How can a small helical binder grip a surface that mixes exposed strand backbone, hydrophobic side chains and charges of both signs? That is the problem posed by this site on the antibiotic biosynthesis monooxygenase from Silicimonas algicola.

Target: MTSSFRIDRFKFPAEHRTALLEAVAATHEVLRTQSGFLRDMIAERTHADGRIEVQTMVEWDATADIPAIKARVKEAQRARAFDTAAALASWGAEADLGWWSEVQTPS

Starting minibinder, 72 residues: MFEEYRRRLEEAVKGKDSFRAAMEAFQRMYFAILDELEARGGSEEEEERLRELYEAVKAGVRERFPEEAARY

Backbone model:
């Protein structure tokens, strides 16, 4: 039984920090209600050029229905008229988004 | 392009000898396909087609291992 992770990284001008983090928080609130949610993490760092990088992680149990969870996130975004792709573009955000499988290391 | 996704998913589960092994291989390939679709800006219609494909291949894995699948 292995977990899955969704790990996103966003690098963007510091002036958009509050708006980006509000959008991330809104999505994570939805995710925390979904069956199979285990934990999440939101972290940030500042780059030498003054841009901010935010990394998010959500861990999902092996029983999580990932397609259904994605559909529910889209429903919540529509309900608040939030277009993720448009927002990232307007913020000048570079994004690295992906799904990961847990690796069990020998003990 | 969705016929190639189906082939990749079906090939990933081919020859697996347990429900757990088949489902792990299935999920890893699904993630690879999902990452590819997201990277090229896949539409809502394409995401729905991928979801339908996911469910179809998953059902096939469950049919291969009906006793173990009933526990999930």
């Amino acid at each position: 039984m292995t977990s899955s992770f969704r790990i996103d990284r966003f690098k963007f001008p510091a002036e958009h920090r509050t708006a980006l983090l509000e959008a991330v928080a809104a999505t994570h609130e939805v995710l925390r209600t979904q069956s199979g949610f285990l934990r999440d993490m939101i972290a940030e760092r500042t780059h030498a050029d003054g841009r901010i990088e935010v990394q998010t992680m959500v861990e999902w149990d092996a029983t999580a229905d990932i397609p259904a969870i994605k559909a529910r996130v889209k429903e919540a975004q529509r309900a608040r008229a939030f277009d993720t792709a448009a927002a990232l573009a307007s913020w000048g955000a570079e994004a690295d988004l992906g799904w990961w499988s847990e690796v069990q290391t020998p003990s | 392009m969705f016929e190639e996704y189906r082939r990749r998913l079906e090939e990933a589960v081919k020859g697996k000898d347990s429900f757990r092994a088949a489902m792990e291989a299935f999920q890893r390939m699904y993630f690879a396909i999902l990452d590819e679709l997201e990277a090229r800006g896949g539409s809502e219609e394409e995401e729905e087609r991928l979801r339908e494909l996911y469910e179809a291949v998953k059902a096939g894995v469950r049919e291969r291992f009906p006793e173990e699948a009933a526990r999930y």

The structures are computed, and every effect on binding is a prediction from an interface score, not a measurement. Each design makes one substitution in the incumbent, the best binder so far, and is compared with it.

## Design 1: Glu47Tyr

Problem: What happens when Glu47Tyr puts an aromatic ring on binder helix 3?

Solution: The design is inferior by the score. Glu47 forms a salt bridge with target Lys74, which neutral tyrosine cannot reproduce. The variant has no reliable pose, so lost charge and added bulk both remain possible causes.

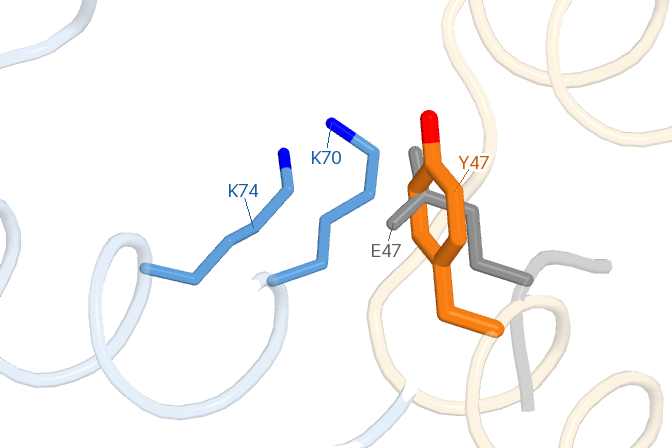
Glu47Tyr with target Lys70 and Lys74, showing the old side chain in gray, the new in orange and target residues in blue. Only one of the repeated predictions is pictured each time, with dashes for its possible hydrogen bonds; the text goes by what most predictions agree on, which may be fewer bonds.

## Design 2: Glu38Asp

Problem: Glu38Asp shortens an acid on binder helix 2. Does length matter?

Solution: By the score, this design is far inferior. Glu38 bridges target Arg6 and Lys70. Aspartate keeps the charge but may not reach them, although the model is too uncertain to show where it sits.

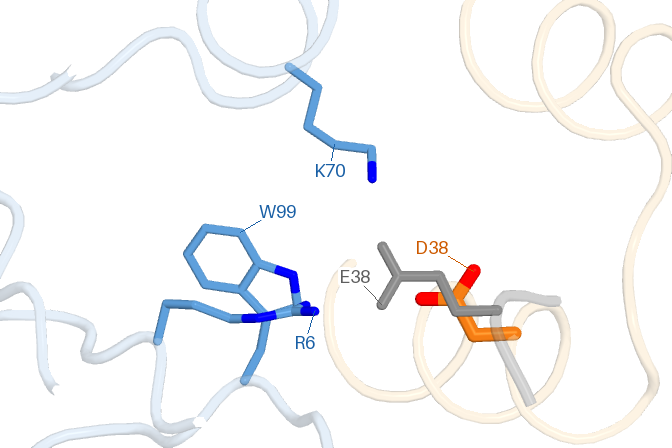
Glu38Asp with target Arg6, Lys70 and Trp99.

## Design 3: Arg20Tyr

Problem: What does Arg20Tyr do early in helix 2?

Solution: The score is about level. Arg20 only grazes target Met1, whereas tyrosine packs against it. Contact with a probably mobile chain end may be worth little.

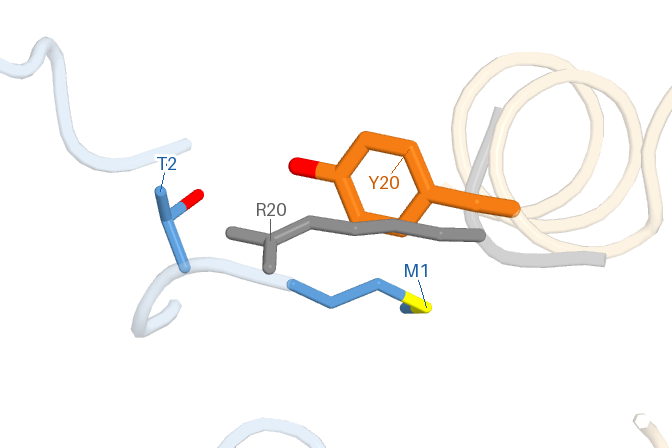
Arg20Tyr with target Met1 and Thr2.

## Design 4: Glu24Ser

Problem: One turn along, how does Glu24Ser fare?

Solution: It ties with the incumbent. Glu24 brushes target Thr2, and the shorter serine makes no lasting contact, so there seems little to lose.

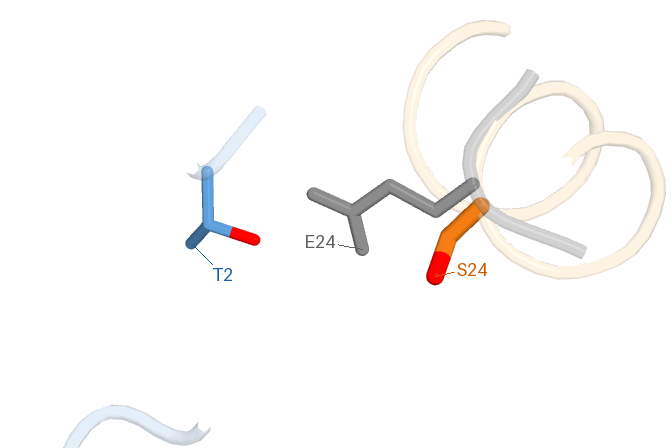
Glu24Ser with target Thr2.

## Design 5: Glu44Ser

Problem: What follows from the same exchange on helix 3, Glu44Ser?

Solution: The score rates it inferior. Glu44 pairs with target Arg78, and serine has neither the charge nor the reach. Losing that bridge is a plausible cause, but the variant cannot be placed with confidence.

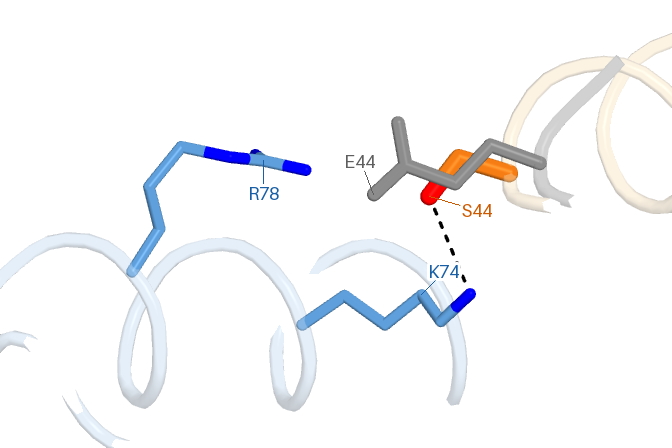
Glu44Ser with target Lys74 and Arg78.

## Design 6: Tyr30Phe

Problem: Tyr30Phe removes a hydroxyl from helix 2. What is the effect?

Solution: The score hardly moves. The ring's packing shifts from target Ile66 to Pro67, and binder Met23 picks up target Met1. Either ring appears to suit this nonpolar patch. The starting binder remains the incumbent.

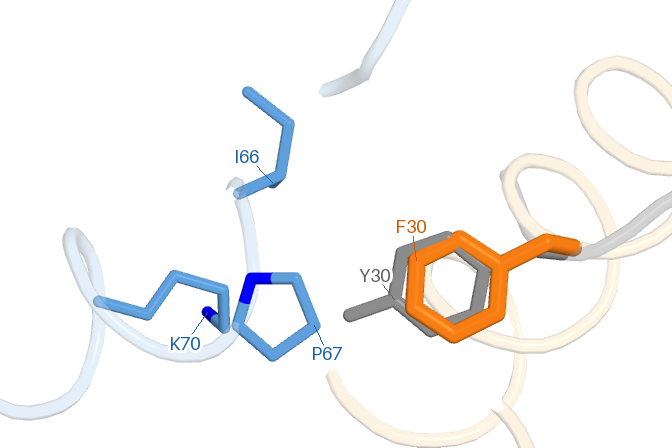
Tyr30Phe with target Ile66, Pro67 and Lys70.

## Design 7: Arg51Thr

Problem: How does Arg51Thr, a smaller, neutral residue on helix 3, compare?

Solution: It is superior by the score and becomes the incumbent. Both residues pack against target Pro67. Binder Met23 gains target Met1, but that also happens with Tyr30Phe, to no benefit. The contacts leave the gain unexplained; perhaps it helps to remove a flexible cation near a lysine-bearing target helix.

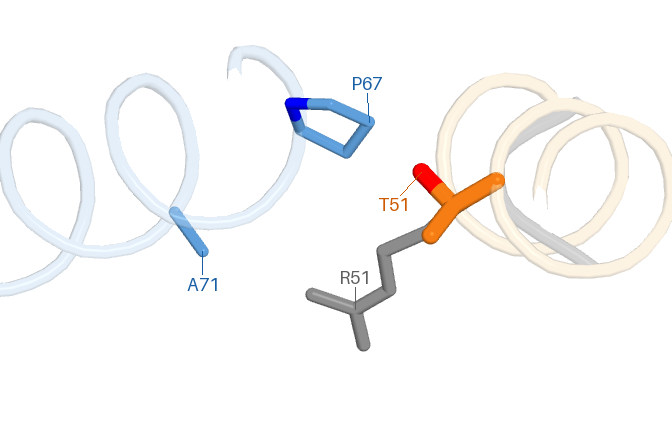
Arg51Thr with target Pro67 and Ala71.

## Design 8: Arg20Ala

Problem: What if Arg20Ala cuts this helix 2 side chain back to a methyl group?

Solution: The result is essentially unchanged. In this incumbent Arg20 lies against target Met1, which alanine scarcely reaches. Again that contact seems to count for little.

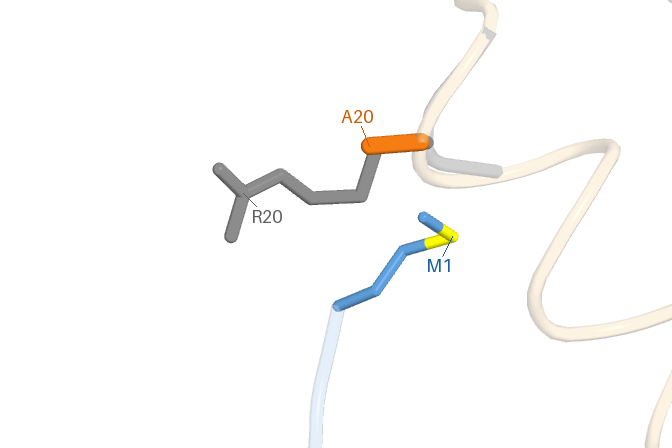
Arg20Ala with target Met1.

## Design 9: Asp35Asn

Problem: Asp35Asn turns an acid on helix 2 into an amide. Which does the site prefer?

Solution: Asparagine is superior by the score and is carried forward. It keeps aspartate's packing on target Gly98 and hydrogen bond to the Trp99 backbone, and adds packing on Trp99. Binder Phe31 also gains target Ile66. A neutral amide probably costs less to strip of water against a strand.

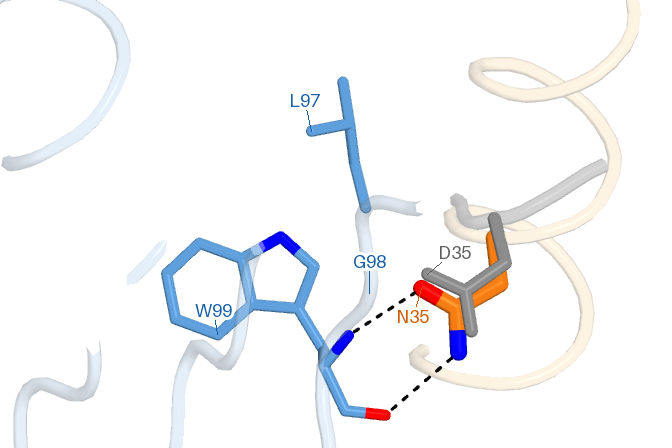
Asp35Asn with target Leu97, Gly98 and Trp99.

## Design 10: Arg20Lys

Problem: Does it matter which cation sits at position 20, as Arg20Lys asks?

Solution: The two score about alike. Lysine packs against target Met1, which arginine here only skims, and closer contact once more brings no evident reward.

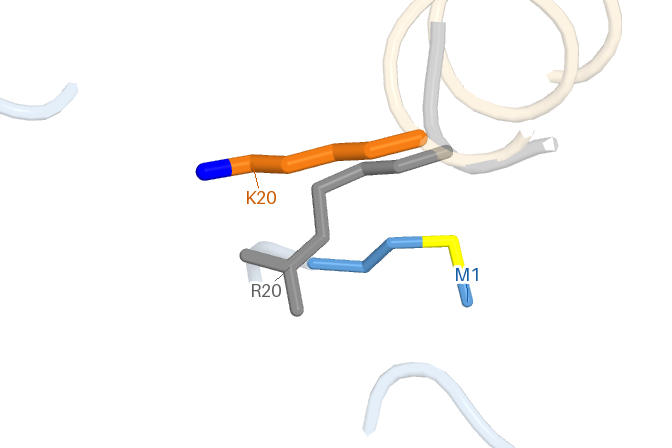
Arg20Lys with target Met1.

## Design 11: Phe31Val

Problem: Phe31Val replaces a ring in mid-helix 2 with a small branched group. What results?

Solution: A new incumbent emerges, superior by the score. Phe31 contacts target Ser4, Ile66, Trp99 and Trp100; valine keeps only Trp99. Elsewhere, binder Arg20 gains a salt bridge to target Asp61, Met23 packs on target Thr63, and Glu24 hydrogen-bonds to the target's Thr2 backbone. Binder Leu34 and Glu47 lose target Lys70, and Asn35 loses target Gly98. The smaller side chain may let the helix settle differently, bringing its early turns closer.

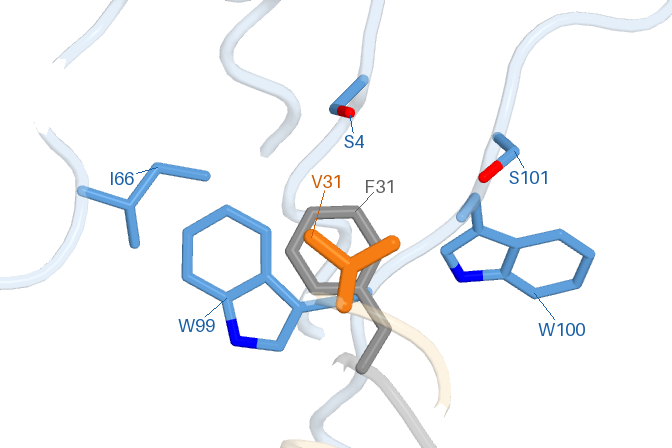
Phe31Val with target Ser4, Ile66, Trp99, Trp100 and Ser101.

## Design 12: Glu38Ser

Problem: What does removing a helix 2 charge with Glu38Ser do?

Solution: The score stays about the same. Serine gives up the bridges to target Arg6 and Lys70 and finds no stable replacement. Those bridges appear dispensable in this incumbent.

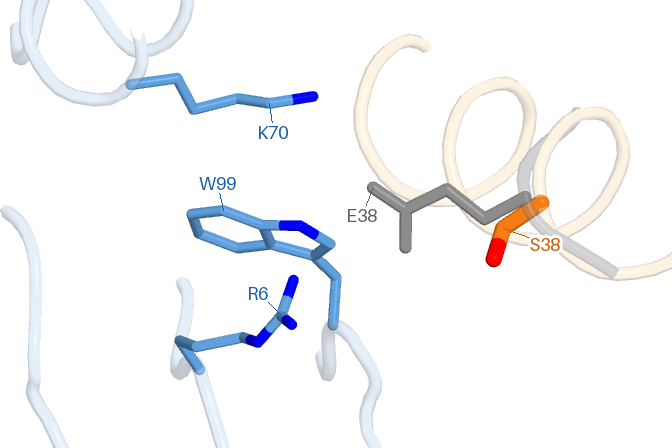
Glu38Ser with target Arg6, Lys70 and Trp99.

## Design 13: Glu38Asp

Problem: How does Glu38Asp behave on the present incumbent?

Solution: This time the designs are roughly level. Aspartate holds neither of glutamate's partners, target Arg6 and Lys70. Since the same substitution is far inferior in the starting binder, the intervening changes may have reduced reliance on these bridges.

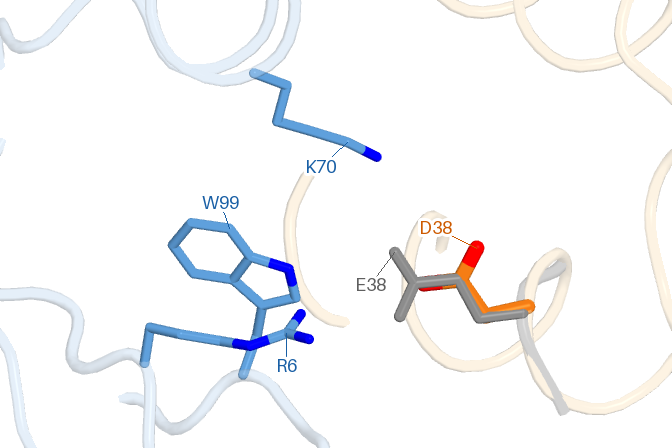
Glu38Asp with target Arg6, Lys70 and Trp99.

## Design 14: Met23Asp

Problem: What comes of adding a charge early in helix 2 with Met23Asp?

Solution: The design is far inferior by the score. Methionine packs against target Thr63; aspartate makes no persistent contact. Binder Arg20 loses its bridge to target Asp61, and Glu24 loses target Thr2 and Ala62, though Leu34 regains target Lys70. A short anion probably suits this acidic loop poorly, loosening the neighboring contacts too.

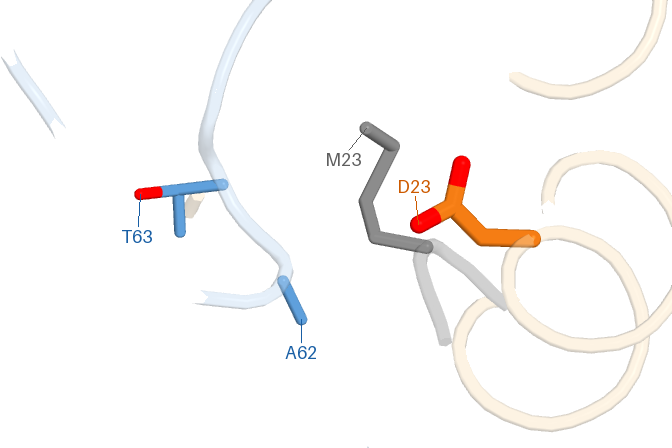
Met23Asp with target Ala62 and Thr63.

## Design 15: Glu47Met

Problem: How does a flexible, nonpolar residue fare on helix 3 in Glu47Met?

Solution: The score shows no real difference. The bridge to target Lys74 disappears, and methionine settles on no target residue. Charge here seems optional in this incumbent.

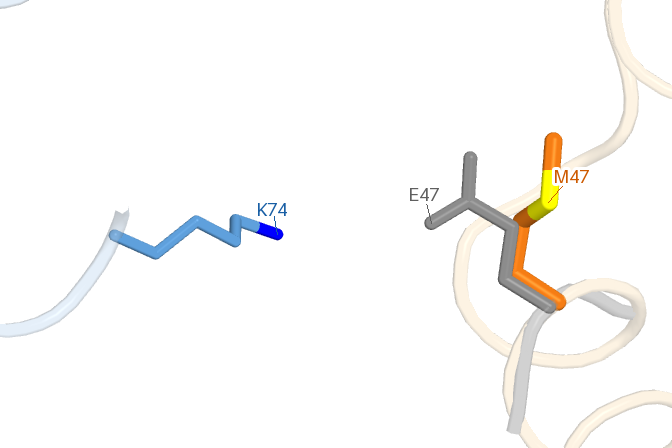
Glu47Met with target Lys74.

## Design 16: Glu47Gln

Problem: What about Glu47Gln, which keeps the shape without the charge?

Solution: It too is about even with the incumbent. Glutamine trades the bridge to target Lys74 for a faint touch on Lys70. Tyrosine's earlier penalty could reflect either its bulk or the different background.

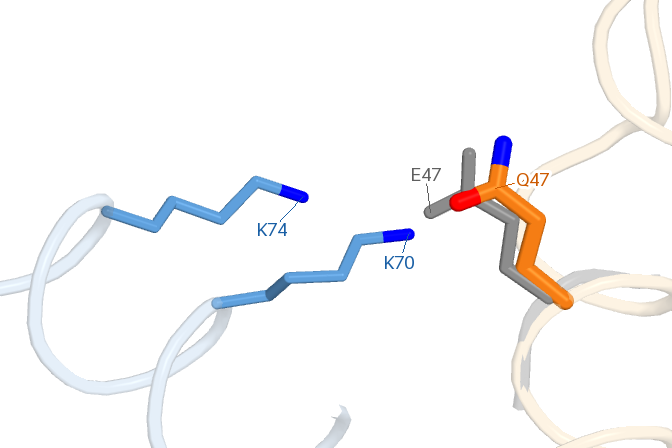
Glu47Gln with target Lys70 and Lys74.

## What the target wants

The best design is Phe31Val+Asp35Asn+Arg51Thr. It is far superior to the start by the score, and its interface is predicted with confidence.

Final binder: MFEEYRRRLEEAVKGKDSFRAAMEAFQRMYVAILNELEARGGSEEEEERLTELYEAVKAGVRERFPEEAARY

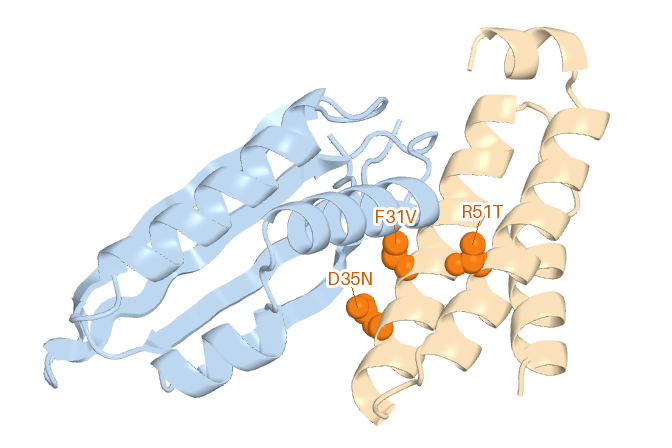
The whole final complex, with the target in pale blue, the binder in pale orange and side chains differing from the start as orange spheres.

Along binder helix 2, the predictions favor compact, hydrophobic Val31 and a neutral amide, Asn35, against target Trp99, which Leu34 also contacts. They favor Met23 against target Thr63, flanked by Arg20 and Glu24, whose polar contacts in the final pose go untested in isolation. Either aromatic ring tried at position 30 serves near target Ile66 and Pro67. Gln27, never varied, hydrogen-bonds to target Ser4 and the Asp61 backbone.

On helix 3, they favor small, neutral Thr51 against target Pro67, alongside the unvaried Tyr54. Binder acids at 38, 44 and 47 face the target's basic residues in the starting design, where substituting them is costly. Later, those at 38 and 47 can each be replaced with little change; position 44 is not retested.

The predictions argue against aspartate at 23 or 35, phenylalanine at 31 and arginine at 51, and against assuming that an extra contact or salt bridge must improve the design.